A binder for this site on a bacterial NADH dehydrogenase has to satisfy several kinds of chemistry at once. Strands expose backbone groups that can form hydrogen bonds, while aromatic and sulfur-containing side chains lie among charged ones. Covering the nonpolar surface releases water, but any polar group buried along with it needs a new partner.

The target sequence is: MKSPKTITICMGSSCFSRGNNQNLKIIQEIISGYEGIDVQLSGALCQEQCSKGPVLYLGDTMFSCVDSSEIADLVETYINS

The starting binder is an antibody Fv: VH: EVQLVQSGAEVKKPGESLRISCKGSGYTLNYQPVEWVRQMPGKGLEWMGDIVLHKSVTTYSPSFQGHVTISADKSISTAYLQWSSLKASDTAMYYCARQSDDRAIPFAYWGQGTLVTVSS VL: DIVMTQTPLSLPVTPGEPASISCKSSQSLRGNLLGKIDLTWYLQKPGQSPQLLIYWVSNRASGVPDRFSGSGSGTDFTLKISRVEAEDVGVYYCQNYNGDSVTFGQGTKLEIK

Modelled complex:
């Protein structure tokens, strides 16, 4: 069986104000719609990587410049992979 | 698999303009930076800057800010490095690189390099 | 910005003997969002592009022999080769990446004596 899916989102003030506050809400809604899949969502503070914010990780893969219009497809693709 | 294919070698004169390219293949998302690295003859690796193709967001090394232009065309998964007026000191090998798809490992994949020779 | 300093710059070795390369940062390296330190080692063999060797301080990239190992913390990092082979000839670079800034060490040229 596959390991749990992990999503790590930057909670730093720059990334949060650039869109990760909304991205976080969207991710939480998507996860709530999946049953039988172990998805771990955590927040962390980045080292001021603001020029490429908002930043998040799907598993070990970094995604930068992610806005709210794109987050659902990225997360759905990852969860179902 | 991820491949980065760079444009061919260039021989130019001082004062000429030049744009070289780095085309990615084998990936569908352009959310990771494409990096540019200079290696002057017999010298080490120097990071020049990068671009996130999806939004054309650039970051420049302070040493290269104002000296080169990094740009992209995401519709063909291509990053560009450009000079408006070449100098002899721009003679170098130029590499592009990017992170791996399954881990955020910086510079996991490298292009083959583009040799730029600038001489009068 | 962080400066990465490699020693030695030239490393002649006898085949079958161990080799060790030091990489020191001007400041302690902090973890990325995953808590991993982005301290990476590359090998550039003669006439080739650089290739990934070690990531996150100590993880070998796919296909890298187990005679290569990385270690370190804080400001001090080390790449070790337990038994040097002829195919290991080239220039080794350490690198720190923090998303907005990338710094390479000066390189260590390993050659067979």
């Amino acid at each position: 069986m596959k390991s749990p899916k992990t999503i790590t989102i930057c909670m730093g003030s720059s990334c949060f104000s650039r869109g990760n506050n909304q991205n976080l809400k969207i991710i939480q809604e998507i996860i709530s719609g999946y049953e039988g899949i172990d998805v771990q969502l955590s927040g962390a503070l980045c080292q001021e990587q603001c020029s490429k914010g908002p930043v998040l990780y799907l598993g070990d893969t970094m995604f930068s410049c992610v806005d709210s219009s794109e987050i659902a497809d990225l997360v759905e693709t990852y969860i179902n992979s | 698999e991820v491949q980065l294919v760079q444009s061919g070698a260039e021989v130019k004169k001082p004062g000429e303009s030049l744009r070289i390219s780095c085309k990615g293949s084998g990936y569908t998302l352009n959310y990771q930076p494409v990096e540019w690295v200079r290696q002057m003859p017999g010298k080490g690796l120097e990071w020049m800057g990068d671009i996130v193709l999806h939004k054309s967001v650039t970051t420049y090394s302070p040493s290269f800010q104002g000296h080169v232009t990094i740009s992209a065309d995401k519709s063909i998964s291509t990053a560009y490095l450009q000079w408006s007026s070449l100098k002899a000191s721009d003679t170098a090998m130029y590499y592009c690189a990017r992170q791996s798809d399954d881990r955020a490992i910086p510079f996991a994949y490298w292009g083959q390099g583009t040799l730029v020779t600038v001489s009068s | 910005d962080i400066v990465m300093t490699q020693t030695p710059l030239s490393l002649p070795v006898t085949p079958g003997e161990p080799a060790s390369i030091s990489c020191k940062s001007s400041q302690s390296l902090r973890g990325n969002l995953l808590g991993k330190i982005d301290l990476t080692w590359y090998l550039q063999k003669p006439g080739q592009s650089p290739q990934l060797l070690i990531y996150w301080v100590s993880n070998r990239a796919s296909g890298v022999p187990d005679r290569f190992s990385g270690s370190g913390s804080g400001t001090d990092f080390t790449l070790k080769i337990s038994r040097v082979e002829a195919e290991d000839v080239g220039v080794y670079y350490c690198q720190n990446y923090n998303g907005d800034s990338v710094t390479f060490g000066q390189g260590t040229k390993l050659e067979i004596k």

Numbering runs sequentially along each chain, not by an antibody scheme. Binder residues are labelled heavy or light, and all others belong to the target. The structures and effects on binding are computed, so they are plausible estimates and not measurements.

## Design 1

The predicted effect of heavy Pro33Val + light Asn32Thr + light Trp56Glu is negative. Heavy Val33 keeps the proline's contact with Lys52 but loses Met62, and neighbouring heavy Gln32 loses its hydrogen bond to the Met62 backbone. Light Glu56 gives up the tryptophan's packing against Asp60, whose like charge may repel it. The starting design stays in place.

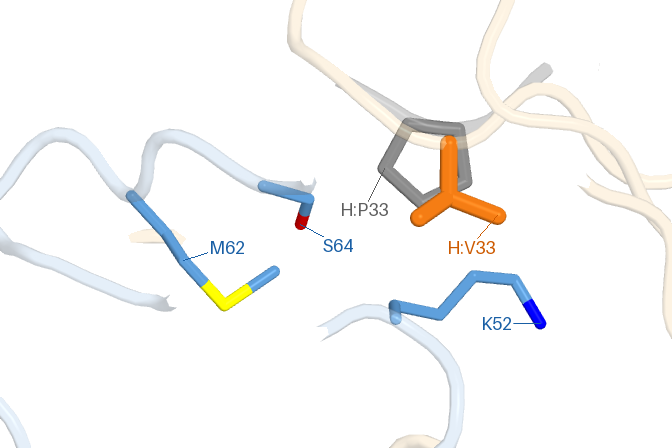
Heavy Pro33Val is shown with the old side chain gray, the new one orange, and target Lys52, Met62 and Ser64 blue. Here and below, any dashes link polar atoms that lie close in one sampled model; some don't hold up in repeat predictions, and the text doesn't count them.

## Design 2

Heavy Asp102Gly + light Gly99Leu has a positive predicted effect. Light Leu99, in CDR-L3, retains the backbone hydrogen bond to Lys52 and adds nonpolar contact with Val55 and Met62. In CDR-H3, heavy Gly102 takes over a backbone hydrogen bond to Thr61 from heavy Asp101. Both the added packing and the removal of an acid near Asp60 could help, and both changes are carried forward.

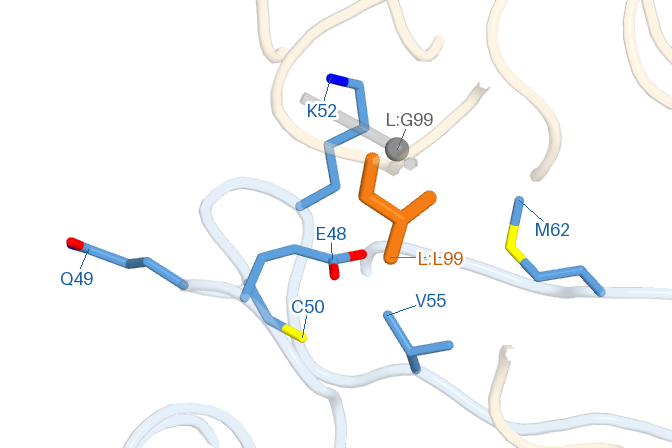
Light Gly99Leu is shown with target Cys50, Lys52, Val55 and Met62.

## Design 3

For heavy Ala104Ser + light Leu33Met, the predicted effect is positive. Heavy Ser104 keeps the backbone bond to Asp60 and trades contact with Tyr57 for packing on Met62 and a hydrogen bond to its backbone. Light Met33, in CDR-L1, stays against Cys10, Ala44, Cys46 and Tyr57, leaves Leu45, and extends to Thr8 and Ile9. A small hydroxyl and a flexible nonpolar chain plausibly suit these places. This becomes the best design so far.

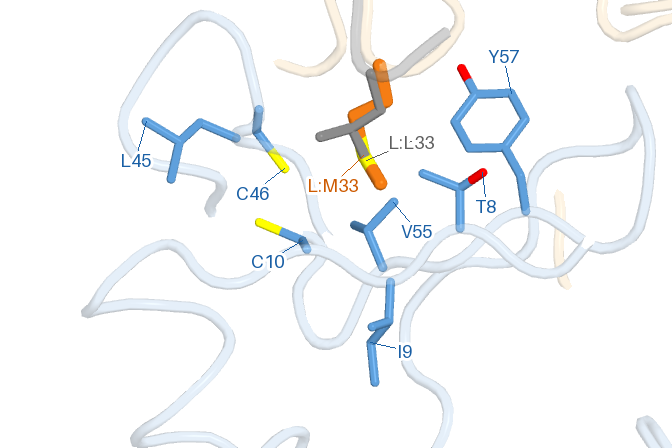
Light Leu33Met is shown with target Thr8, Ile9, Cys10, Cys46 and Tyr57.

## Design 4

Heavy Lys55Tyr + light Met33Ile + light Asp100Leu has a strongly negative predicted effect. The changes remove a lysine that pairs with Asp67 and Glu70, the methionine beside Cys10, and an aspartate that hydrogen bonds to Ser51. The binder cannot be placed reliably on the target, so there are no new contacts to explain the result.

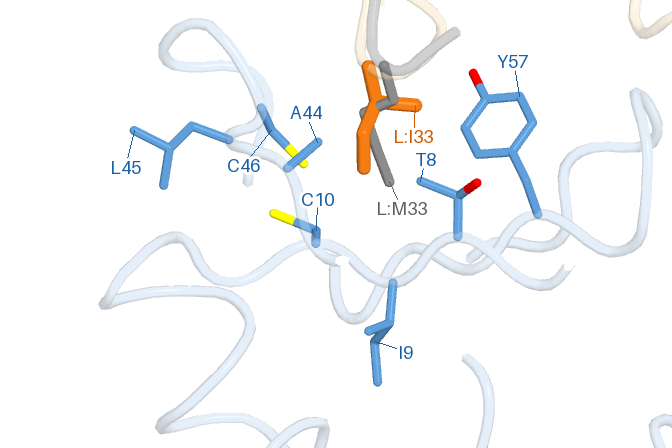
Light Met33Ile is shown with target Cys10, Ala44, Cys46 and Tyr57.

## Design 5

With heavy Ser104Pro + light Asn32Ser + light Asp100Ser, the predicted effect is negative. Heavy Pro104 rests against Tyr57 and Asp60 but loses the hydrogen bonds to the Asp60 and Met62 backbones, as might be expected of a residue with neither an amide hydrogen nor a hydroxyl. Light Ser100 also loses the aspartate's bond to Ser51.

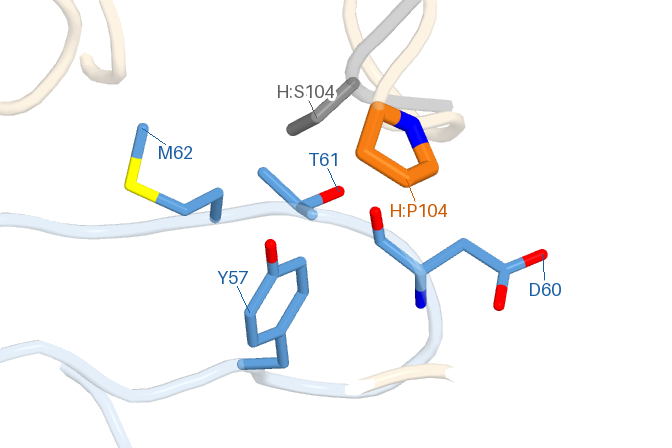
Heavy Ser104Pro is shown with target Tyr57, Asp60, Thr61 and Met62.

## Design 6

The predicted effect of heavy Tyr31Met + heavy Ser104Gln is strongly negative. Heavy Tyr31, in CDR-H1, lies across Phe63, Val66, Glu70 and Leu74; methionine preserves its backbone bonding to Ser64 but misses Val66. Heavy Gln104 bonds to Tyr57 and leaves Met62. Losing the broad ring or the serine's fit could account for the decline.

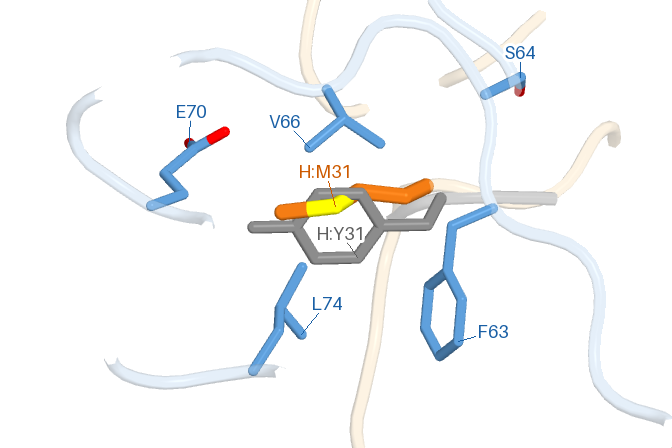
Heavy Tyr31Met is shown with target Phe63, Val66, Glu70 and Leu74.

## Design 7

Heavy Asn30Arg + heavy His54Leu + heavy Gln99Met gives a positive predicted effect. Heavy Arg30 forms a salt bridge with Glu70, where asparagine has no lasting contact. Heavy Leu54, in CDR-H2, gives up the histidine's bond to Glu70 and lies against Cys65. Heavy Met99 packs against Met62, which glutamine only grazes. The acid thus gains a charged partner and the sulfur-containing residues gain nonpolar ones, a plausible joint benefit. All three changes enter the best design so far.

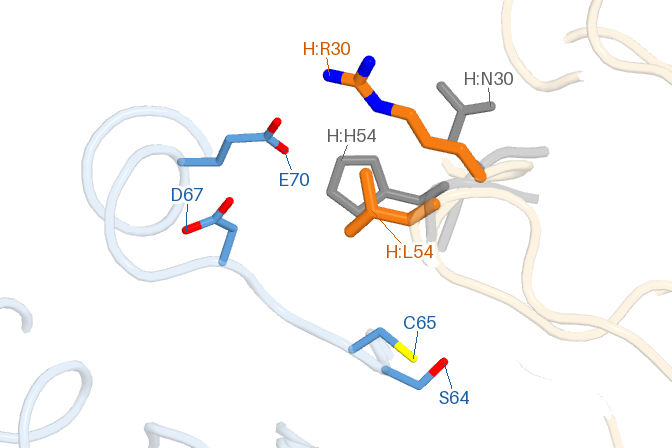
Heavy His54Leu and heavy Asn30Arg are shown with target Cys65, Asp67 and Glu70.

## Design 8

For heavy Val52Ile + heavy Met99Pro + heavy Gly102Arg, the predicted effect is negative. Heavy Ile52 meets Lys52 and Cys65 just as valine does, so the likelier cause lies in CDR-H3. Heavy Pro99 loses Met62, heavy Arg102 loses the bond to Thr61, and backbone pairing with Asp60 shifts from heavy Ser104 to heavy Arg103, suggesting a rearranged loop.

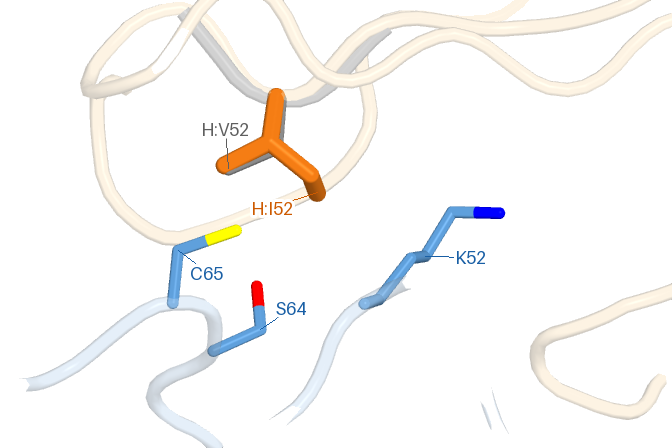
Heavy Val52Ile is shown with target Lys52, Ser64 and Cys65.

## Design 9

Heavy Tyr31His + light Met33Trp is negative in its predicted effect. Heavy His31 keeps the hydrogen bonds to Ser64 and Glu70 but packs only against Phe63, which suggests that tyrosine's wider coverage matters. Light Trp33, although larger than methionine, loses Thr8, Ile9 and Leu45, perhaps because a rigid ring cannot follow this surface.

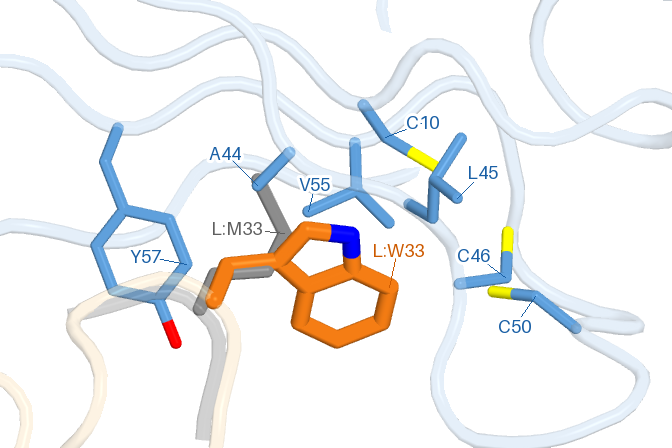
Light Met33Trp is shown with target Cys10, Cys46, Val55 and Tyr57.

## Design 10

The predicted effect of heavy Tyr27His + light Asn32Tyr + light Leu34Gly is negative. Light Tyr32 gains contact with Cys46, but light Gly34 has no side chain to replace leucine against Tyr57 and Asp60. Heavy His27 loses the tyrosine's hold on Phe63 and Leu74. The lost packing appears to outweigh the gain.

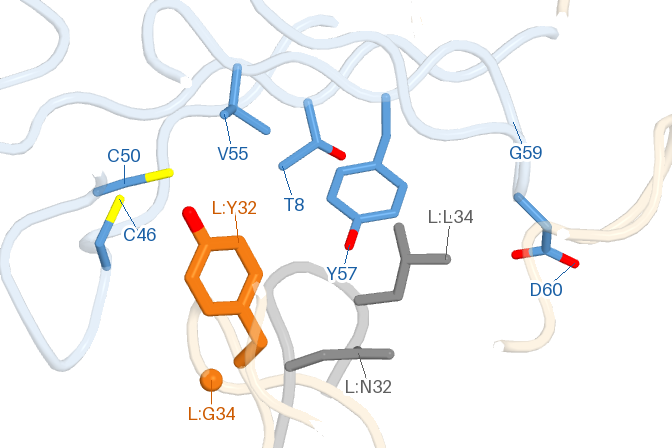
Light Asn32Tyr and light Leu34Gly are shown with target Cys46, Tyr57 and Asp60.

## Design 11

With heavy Val57Lys + heavy Ile105Ser + light Met33Phe, the predicted effect is strongly negative. Heavy Lys57 loses the valine's contact with Lys52, possibly through charge repulsion. Light Phe33 reaches Cys50 but leaves Thr8, Ile9 and Ala44. Neither residue at heavy 105 makes a lasting target contact, so any effect there is probably indirect.

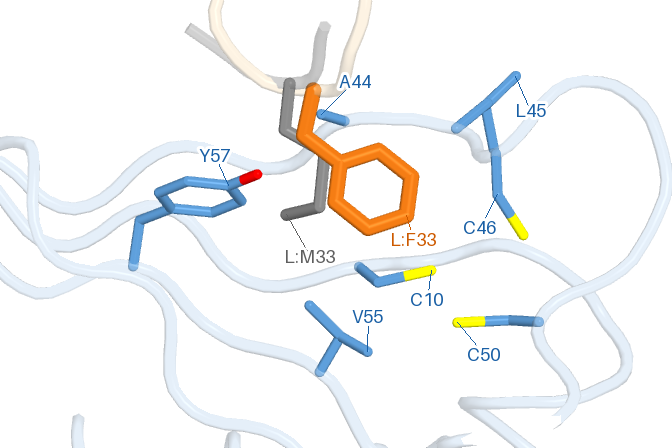
Light Met33Phe is shown with target Cys10, Cys46, Cys50 and Tyr57.

## Design 12

Light Gly31Glu + light Met33Leu has an essentially neutral predicted effect. Light 31 stays clear of the target with either residue. Light Leu33 covers most of the methionine's patch, missing Ile9 and Val55. Leucine therefore seems an adequate alternative, a caution against crediting methionine alone for design 3. The best design so far is unchanged.

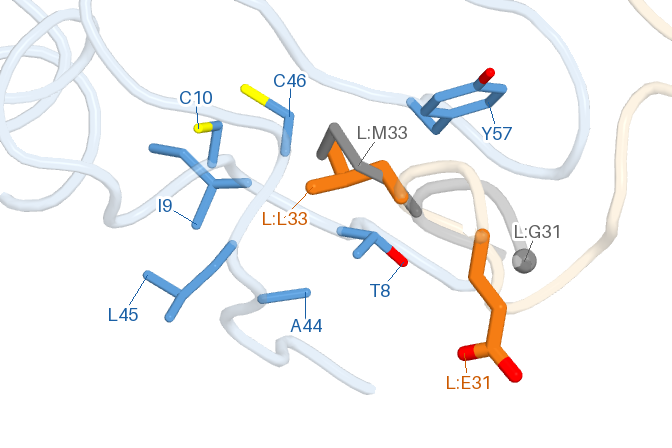
Light Met33Leu and light Gly31Glu are shown with target Thr8, Ile9, Cys10 and Tyr57.

## Design 13

For heavy Asp50Leu + heavy Asp101Phe + heavy Arg103Lys, the predicted effect is negative. Heavy Leu50 replaces a salt bridge to Lys52 with simple packing, and heavy Thr59 loses its bond to the same lysine. Covering a charge while removing its partners is probably costly. Heavy Lys103 touches Asp60 without the arginine's salt bridge, while heavy 101 only brushes Thr61 before and after.

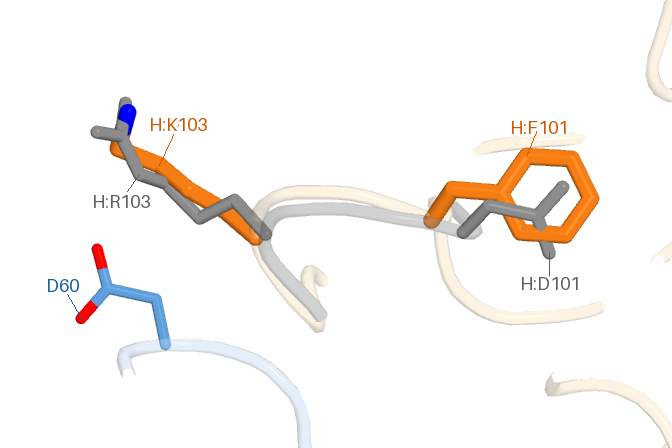
Heavy Arg103Lys and heavy Asp101Phe are shown with target Asp60.

## Design 14

Heavy Tyr31Val + heavy Leu54Met + heavy Gly102Lys produces a strongly negative predicted effect. Heavy Val31 still touches Phe63 but falls short of Val66, Glu70 and Leu74, and adjacent heavy Arg30 loses its salt bridge. Heavy Met54 leaves Cys65, and heavy Lys102 loses the backbone bond to Thr61. With losses in every heavy-chain binding loop, no single change can be blamed.

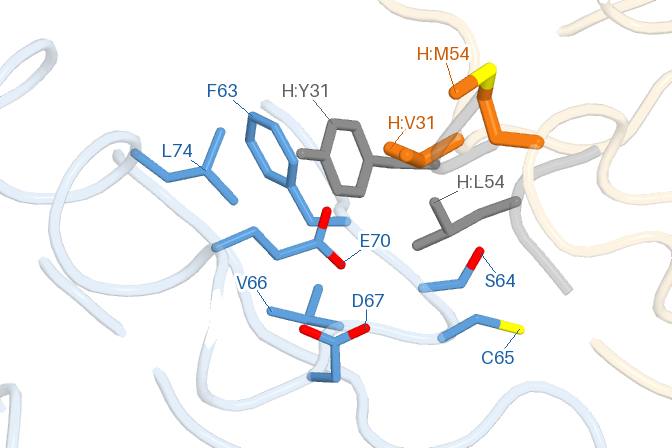
Heavy Tyr31Val and heavy Leu54Met are shown with target Phe63, Cys65, Glu70 and Leu74.

## Design 15

The predicted effect of heavy Arg103Asp + light Trp56Tyr is about neutral. Asp60 loses its salt bridge with heavy 103, its packing with light 56 and light Leu34, and its backbone bond with heavy Ser104. The contacts do not explain why this costs so little, though it suggests that Asp60 is a dispensable partner. Neither change is kept.

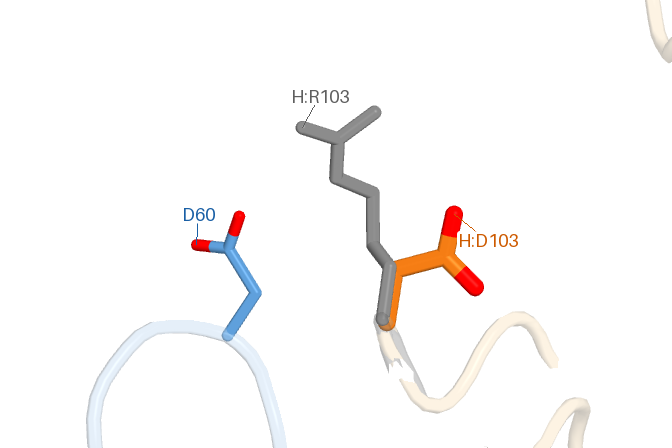
Heavy Arg103Asp is shown with target Asp60.

## Design 16

Heavy Arg30Leu + heavy Tyr31Ser + heavy Ser104Asn has a strongly negative predicted effect. Heavy Leu30 cannot form the salt bridge to Glu70. Heavy Ser31 keeps Phe63 and the backbone bonding to Ser64 but loses Val66, Glu70 and Leu74. Heavy Asn104 bonds to Tyr57 in place of the Asp60 and Met62 backbones. Poorer contact with both the helix and the strand is the likely cause.

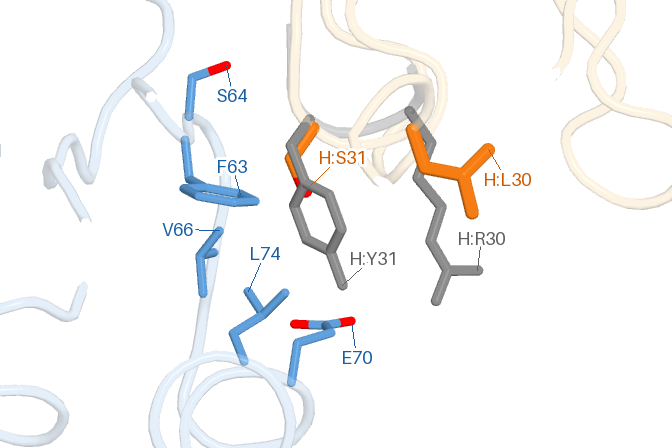
Heavy Tyr31Ser and heavy Arg30Leu are shown with target Phe63, Ser64, Glu70 and Leu74.

## What the predictions favor

The best design overall is design 7, which combines heavy Asn30Arg + heavy His54Leu + heavy Gln99Met + heavy Asp102Gly + heavy Ala104Ser + light Leu33Met + light Gly99Leu. Relative to the start, the predicted effect is strongly positive, and the interface is modelled with confidence.

Its sequence is: VH: EVQLVQSGAEVKKPGESLRISCKGSGYTLRYQPVEWVRQMPGKGLEWMGDIVLLKSVTTYSPSFQGHVTISADKSISTAYLQWSSLKASDTAMYYCARMSDGRSIPFAYWGQGTLVTVSS VL: DIVMTQTPLSLPVTPGEPASISCKSSQSLRGNMLGKIDLTWYLQKPGQSPQLLIYWVSNRASGVPDRFSGSGSGTDFTLKISRVEAEDVGVYYCQNYNLDSVTFGQGTKLEIK

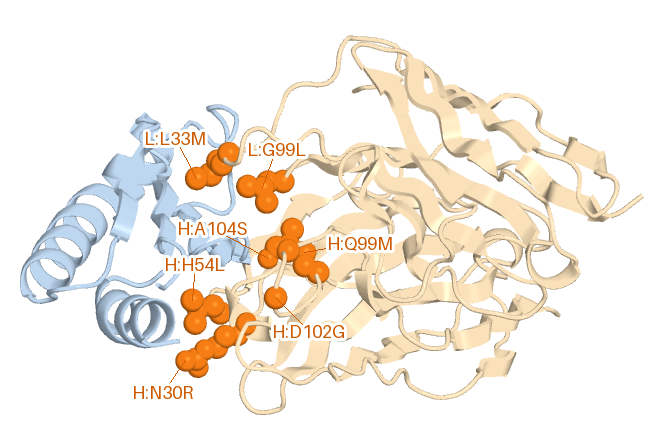
The final complex is shown with the target pale blue, the binder pale orange, and side chains that differ from the start as orange spheres.

Because every design combines changes, preferences at single positions remain inferences. The predictions most consistently favor tyrosine at heavy 31, spanning Phe63, Val66, Glu70 and Leu74. They favor methionine or leucine at light 33 for the patch around Cys10 and Tyr57, and nonpolar side chains at light 99, heavy 99 and heavy 54 against Val55, Met62 and Cys65, respectively. Beside Thr61 and Met62, they favor small residues that hydrogen bond to the strand: glycine at heavy 102 and serine at heavy 104. Charge pairing looks useful between heavy Asp50 and Lys52 and between heavy Arg30 and Glu70, but less so at Asp60.

The predictions argue against replacing heavy Tyr31, placing a ring or isoleucine at light 33, putting proline at heavy 99 or 104, enlarging heavy 102 or 104, and leaving Lys52 without a polar partner.